Mutations in a nanobody designed against cerato-platanin

The target is cerato-platanin from Boletus: MKLLGIAAALSLVTPTVPLYTVLYDTFYDGTQISLSSVACSTGQYGLITQGYNIFGDLPSYPFIGGAPLVEGWNSPYCGTCWNITYTNPQGSTFFVIFTAINTGNQGGFTISFAGMDTLTNGNALRLDGMISASATQISERTCATAAG

The starting nanobody, numbered sequentially along its chain, is: QVQLVESGGGVVQTGDSLMLSCTVSGHTVSEITVGWFRQTPRKQREFVAAIFRRVDVTIYGNSVKGRFTVSRDNAKNMVYLRMNSLKPEDTAVYFCAVNVQGSPYVRDPESYDYWGQGTQVTVSS

Predicted complex (target, then binder):
Amino acid sequence: MKLLGIAAALSLVTPTVPLYTVLYDTFYDGTQISLSSVACSTGQYGLITQGYNIFGDLPSYPFIGGAPLVEGWNSPYCGTCWNITYTNPQGSTFFVIFTAINTGNQGGFTISFAGMDTLTNGNALRLDGMISASATQISERTCATAAG
Amino acid sequence: QVQLVESGGGVVQTGDSLMLSCTVSGHTVSEITVGWFRQTPRKQREFVAAIFRRVDVTIYGNSVKGRFTVSRDNAKNMVYLRMNSLKPEDTAVYFCAVNVQGSPYVRDPESYDYWGQGTQVTVSS
Repeated sequence: MKLLGIAAALSLVTPTVPLYTVLYDTFYDGTQISLSSVACSTGQYGLITQGYNIFGDLPSYPFIGGAPLVEGWNSPYCGTCWNITYTNPQGSTFFVIFTAINTGNQGGFTISFAGMDTLTNGNALRLDGMISASATQISERTCATAAG
Repeated sequence: QVQLVESGGGVVQTGDSLMLSCTVSGHTVSEITVGWFRQTPRKQREFVAAIFRRVDVTIYGNSVKGRFTVSRDNAKNMVYLRMNSLKPEDTAVYFCAVNVQGSPYVRDPESYDYWGQGTQVTVSS
């Protein structure tokens, strides 16, 4: 069939990778900021409950921030680990291993400036502080062992 | 080629302070992540501290947090490790290392491309 051949010839299924808006906020670069200031503070899934007090205590700091699946205080997605990967227009890829500690923004992530510097290979300001990146939930052990 | 030279090691007593220096040549220190590691005989190399490129974000290993401070001097192209309240358990060879490729695994020694020769720190009881 001519239509089927054309569709197959174009690889007409163009695979799409779901992309999230990623912003940065220097709030997440603050080592001494109390976890009481974020959604993942107390409660069953909170990080204070797990024995952390400040952002700098977290194993994956400074790669922390807000995630879209964290909908509010004590979300079951608190403390989840994510591979956030950015592919620049030249096709180069960069990633961070990120711990969710707070609500996201408009269905996207908010990360530290250190995280955005890593993802953009130093181009955060040139990109107006906003990128589209993929994000995949991964084992929480990866965030715990990637920790300093 | 990047070269690193540690200095400032020595023999001190429990409770003393010591400052180690890492002199970096062949790269601008503000554009690289610099890590400090330590090693004792029969143990794996342990992460001590790091300072991130382009930002003043610092991170510390759990055994040194609150006692050690890493800092950067861009004018001298150096990184420092100030060690306070030293304990016998801090006795080790201390290495500085640089991560020029931007790997986010800054606590992993395999993320570091260049290493110094090490400087011995000995803390007497």

None of these binders has been made or tested, and all structures and effects on binding are predictions.

The first mutant carries R107H in the binder's CDR3, where the arginine hydrogen-bonds to the backbone of target P59 and G148 and lies against A147 and G148. Relative to the parent, here the starting design, it is predicted to bind far worse. No reliable pose emerges, perhaps because the shorter histidine cannot reach those backbone groups.

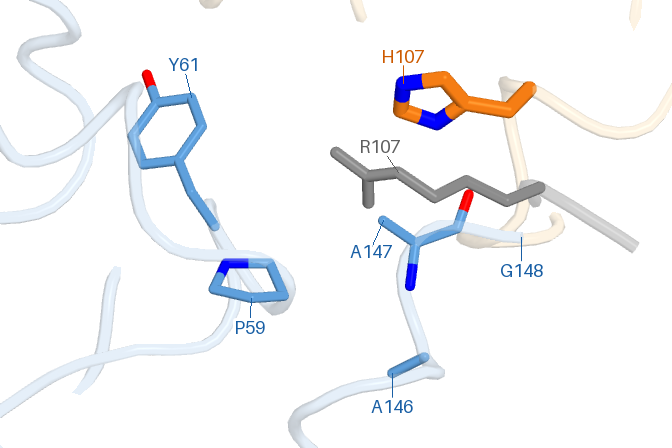
R107H near target P59, A147 and G148, with the old side chain in gray, the new one in orange and target residues in blue. These views use one predicted model apiece and draw its polar contacts as dashes; the text follows the consensus of the predictions, so the two can differ.

G102T replaces a CDR3 glycine that only grazes target T118. It makes the predicted interaction much stronger. The threonine packs against target F94 and N121, and binder P104 gains target V96, although framework K65 loses its hydrogen bond to target G56. A small branched side chain plausibly fills empty space and restrains the loop. This mutant becomes the parent.

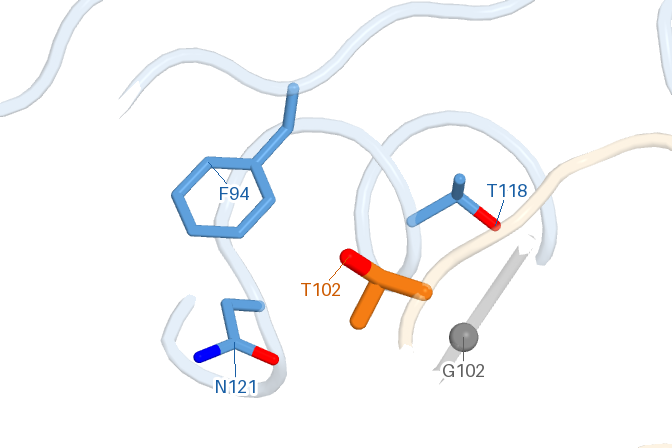
G102T with target F94, T118 and N121.

P104H changes a CDR3 proline resting on target F63, F95 and V96. What follows is a large predicted impairment. The histidine keeps both phenylalanines, trades V96 for I97 and hydrogen-bonds to the F95 backbone, while binder Y105 loses target I97. The loop may accommodate the larger ring poorly in this context.

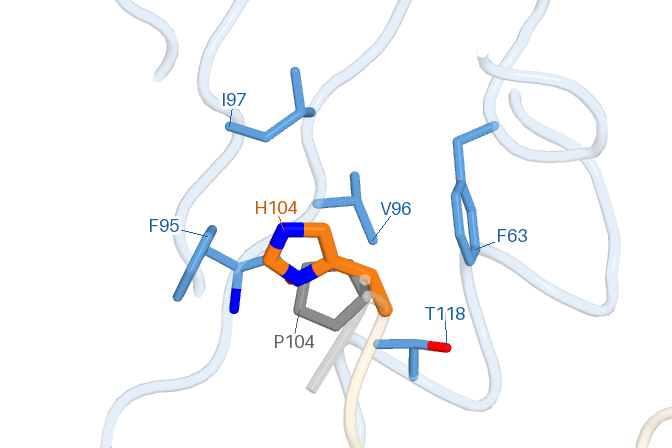
P104H with target F63, F95, V96 and I97.

R54L+Q101G+P104H+D108Q combines the same proline replacement with changes to CDR2 R54, which forms a salt bridge with target D117, and to CDR3 Q101 and D108, which have no steady partners. This mutant is predicted to bind better than the parent. L54 packs on target F113, while H104 touches target F63, F95, V96 and I97 and hydrogen-bonds to the I97 and G148 backbones. G101 and Q108 make no steady contact, and binder T102 and Y105 lose target F94 and I97, respectively. Since P104H alone was unfavorable, its companions may help it settle or compensate for it. All four are carried forward.

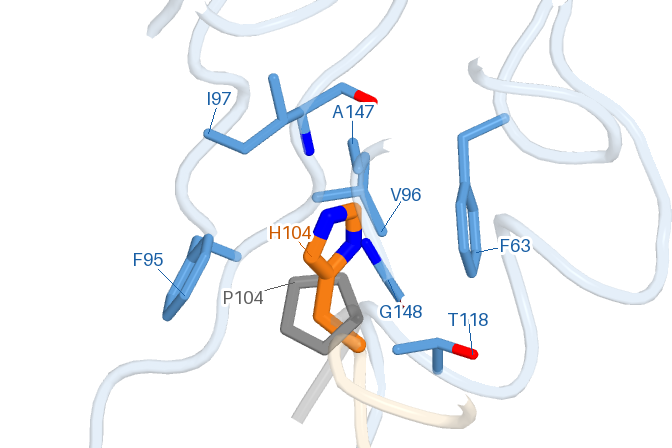
P104H from the four-mutation set, with target F63, F95, V96, I97 and G148.

T33L alters a CDR1 residue with no steady target contact. It makes the predicted interaction neither stronger nor weaker. The leucine likewise finds no partner, which probably explains the indifference, and the parent is retained.

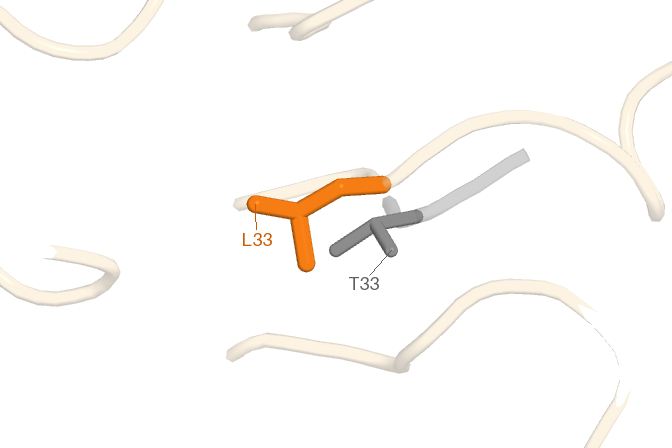
T33L, with no target residue close enough to be drawn.

V100L+T102S+H104A+Y105G changes much of CDR3. In the parent, V100 has no steady partner, T102 touches target D117 and T118 and hydrogen-bonds to N121, H104 covers the patch around target F63 and F95, and Y105 rests on F95. The predicted result is severe impairment. L100 stays out of contact, S102 retains only N121, and A104 and G105 merely brush the target. Binder R53 gains a hydrogen bond to the target G122 backbone, but this seems a poor exchange for two rings on a hydrophobic surface.

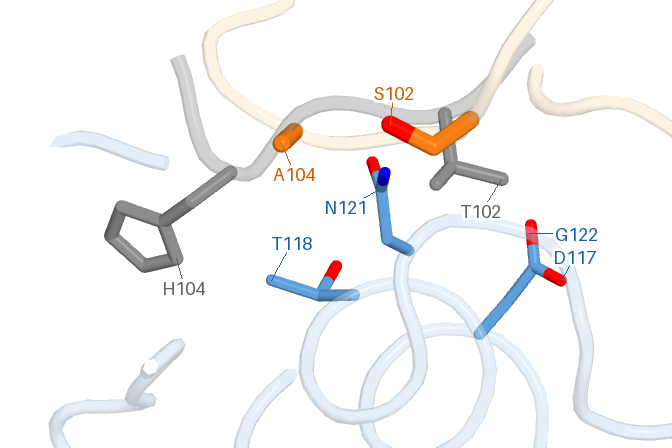
H104A and T102S with target D117, T118, N121 and G122, the parent overlaid on the mutant's pose.

V106F enlarges a CDR3 valine that scarcely reaches target G148. Relative to the parent, it is expected to bind far worse. The new ring packs on target F63, ordinarily a favorable pairing, so the contacts do not explain the loss.

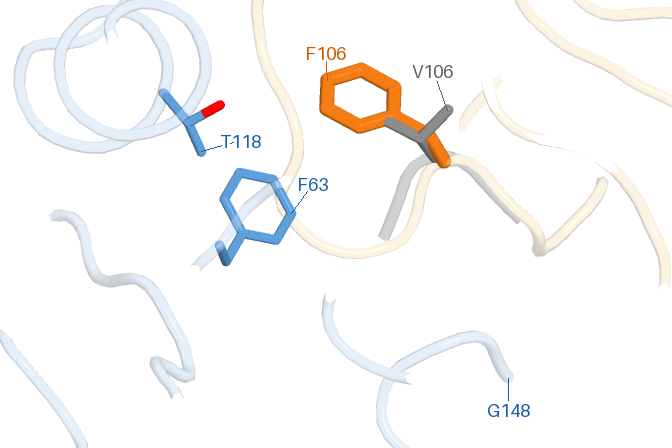
V106F with target F63, T118 and G148.

V55I+H104G+V106I alters CDR2 V55, which rests on target F113, together with the histidine on the hydrophobic patch and the valine near target G148. It makes the modelled interaction much weaker. I55 adds target D29, but G104 only skims the surface, I106 has no steady partner, and binder T102 loses its hydrogen bond to target N121. Binder Y105 and R107 regain target I97 and P59, respectively. Removal of the histidine ring is a likely cause, though it is not isolated here.

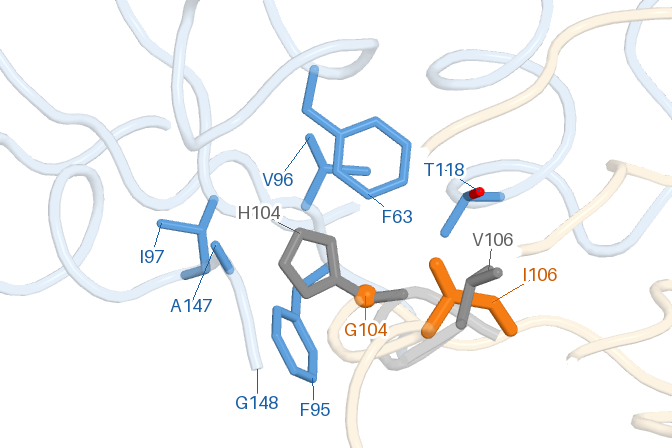
H104G and V106I with target F63, F95, V96, I97 and G148.

F52D+L54F+Y105P replaces CDR2 F52, which packs on target P62, F63 and A114, along with L54 on target F113 and Y105 on target F95. A large impairment of binding is predicted. The nanobody adopts a different pose, with D52 hydrogen-bonding to target Y24 and F54 lying on target F27 and I33, while P105 hardly makes contact. A carboxylate probably suits the original nonpolar site poorly, and the tyrosine ring is lost as well.

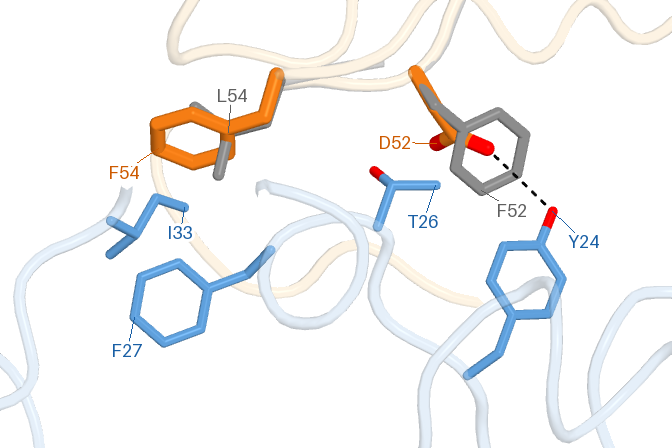
F52D and L54F with target Y24, T26, F27 and I33, the parent overlaid on the mutant's pose.

V55M+I59Y+R107Q changes the CDR2 residues lying on target F113 and Y61, and the arginine that now touches target A146 and hydrogen-bonds to the G148 backbone. This mutant is predicted to bind far worse than the parent, and it cannot be placed reliably. The result resembles that of R107H, although the larger CDR2 side chains could also contribute.

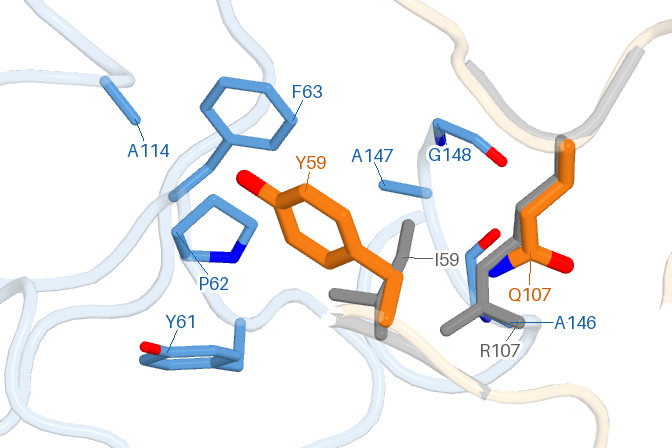
I59Y and R107Q laid onto the parent's pose, with target Y61, P62, A146 and G148.

T33L+T58I+V106F joins two mutations already seen with a change to CDR2 T58, which grazes target T31 and Y61. T33 has no steady partner, and V106 only brushes target G148. The combination makes the predicted interaction stronger. F106 again packs on target F63, while L33 and I58 make no steady contact. Binder R53 gains a hydrogen bond to the target G122 backbone and L54 reaches target L125, whereas the hydrogen bonds from T102 to target N121 and from H104 to target I97 disappear. Alone, T33L was neutral and V106F strongly unfavorable, so T58I or the combination may reposition the loops. All three enter the parent.

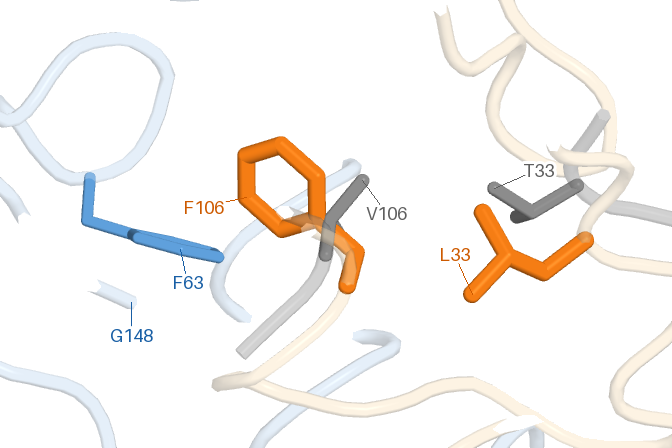
V106F and T33L with target F63 and G148.

F52R+H104G+Y105G removes three binder rings that together cover target P62, F63, A114, F95, V96 and I97. The predicted consequence is severe impairment, with no dependable pose. A charge and two glycines presumably leave little to match this largely nonpolar surface.

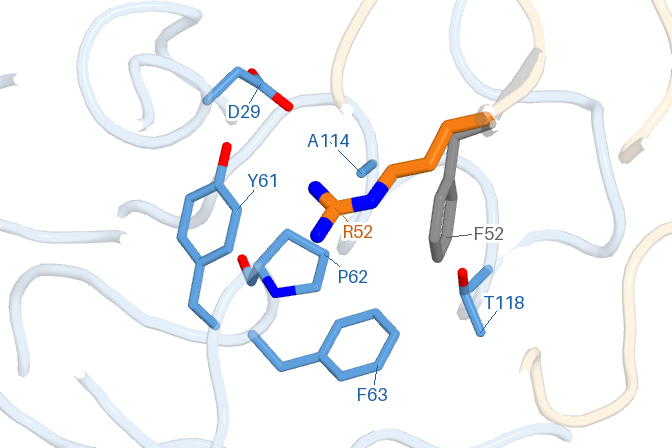
F52R laid onto the parent's pose, with target Y61, P62, F63 and A114.

L54Y+V55I+Y105G alters L54 on target F113 and L125, V55 on F113, and Y105 on target F95 and G148. It is expected to bind far worse than the parent. Y54 keeps the leucine's partners and I55 adds target T26 and D29, but G105 loses contact, binder H104 leaves target F63 and V96, and binder T102 leaves target T118. This suggests that CDR3 loosens and that extra CDR2 packing cannot compensate.

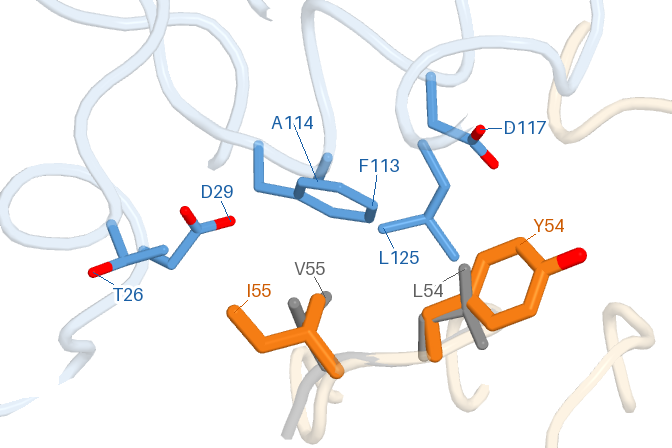
V55I and L54Y with target T26, D29, F113 and L125.

T102F replaces the CDR3 threonine, which now rests on target T118. It makes the predicted interaction weaker. The phenylalanine lies against target D117, N121 and G122, and binder V57, H104 and F106 also gain contacts. A large nonpolar ring may be ill suited to this polar edge, however much surface it touches.

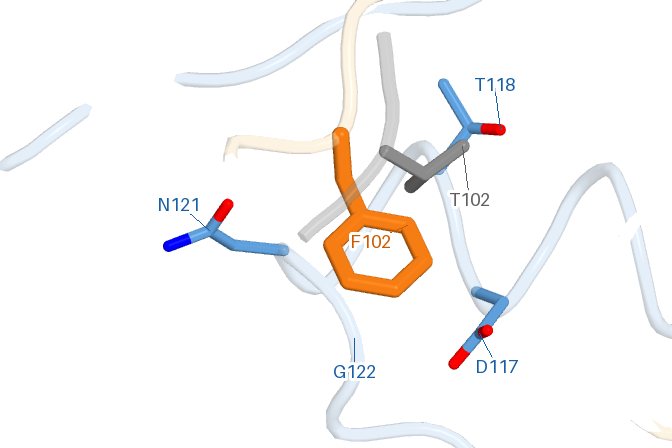
T102F with target D117, T118, N121 and G122.

F52L+V57Y+F106Y+R107M changes F52 and F106, both on target F63, CDR2 V57 on target D29, Y61 and P62, and R107, now hydrogen-bonded to the target A146 backbone. What follows in the model is a large impairment. The pose shifts, taking L52 to target D29 and F113, Y57 to T26, D29 and G30, and M107 to Y61. Y106 hydrogen-bonds to target D29 and the framework meets target Q32, while binder I59 loses target Y61 and P62. The new contacts apparently cannot replace the original fit around F63.

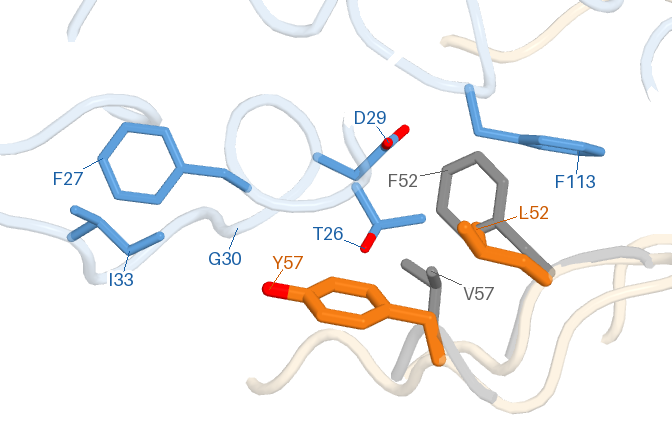
V57Y and F52L with target T26, D29, G30 and F113, the parent overlaid on the mutant's pose.

Y105T changes only the CDR3 tyrosine lying on target F95 and G148. Relative to the parent, it is predicted to bind worse. Threonine makes no steady contact, which suggests that the reach and flat face of the ring matter in their own right.

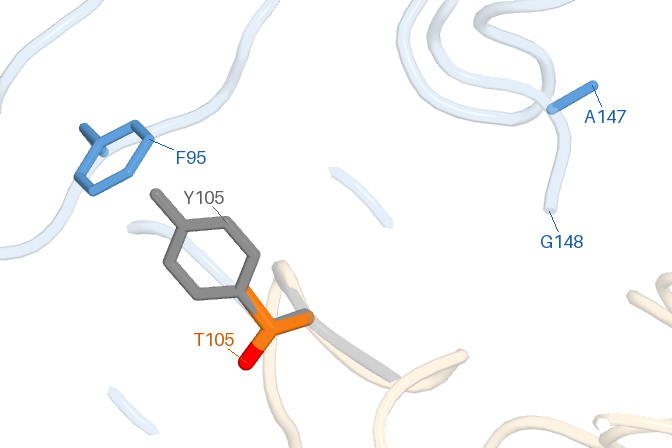
Y105T with target F95, A147 and G148.

D56Q+V57R+Y105V+Q108L alters that tyrosine along with CDR2 D56, which grazes target T31, V57 on target D29, Y61 and P62, and Q108, which now hydrogen-bonds to the target G148 backbone. It makes the predicted interaction much weaker, and no reliable pose is found. Losing the ring and crowding the valine's site with arginine are both plausible causes.

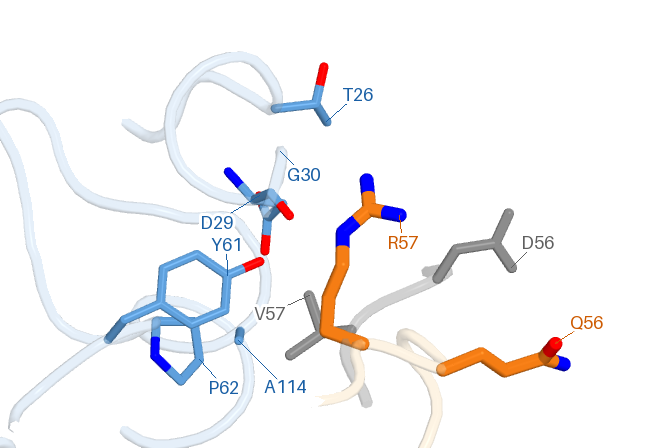
V57R and D56Q with target D29, Y61, P62 and A114.

The best design overall carries T33L+R54L+T58I+Q101G+G102T+P104H+V106F+D108Q. It has a confidently modelled interface and is predicted to bind far better than the starting nanobody.

Its sequence is: QVQLVESGGGVVQTGDSLMLSCTVSGHTVSEILVGWFRQTPRKQREFVAAIFRLVDVIIYGNSVKGRFTVSRDNAKNMVYLRMNSLKPEDTAVYFCAVNVGTSHYFRQPESYDYWGQGTQVTVSS

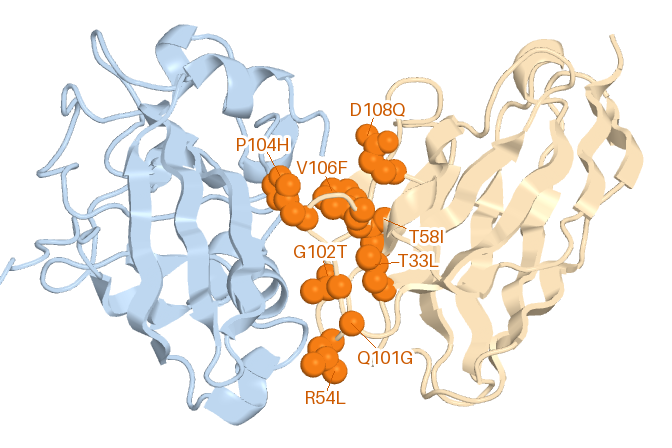
The final complex, with the target in pale blue, the binder in pale orange and the side chains that differ from the start as orange spheres.

The predictions favor a binder that covers the target's hydrophobic surface with rings, placing F52 on P62, F63 and A114, H104 on F63 and F95 through I97, and Y105 on F95. Aliphatic CDR2 side chains complete the packing, with L54 and V55 on target F113, and V57 and I59 on target Y61 and P62. At the polar margins, the models keep binder R53 paired with target D117, and R107 and Q108 bonded to the target's C-terminal backbone. Binder position 102 does better with the compact threonine than with glycine or phenylalanine.

The predictions argue against replacing R107 or Y105, and against combinations that put a charge at binder position 52 or 57 or shrink position 104 to alanine or glycine. They favor H104 and F106 only alongside their accompanying mutations, since each was strongly unfavorable when introduced alone.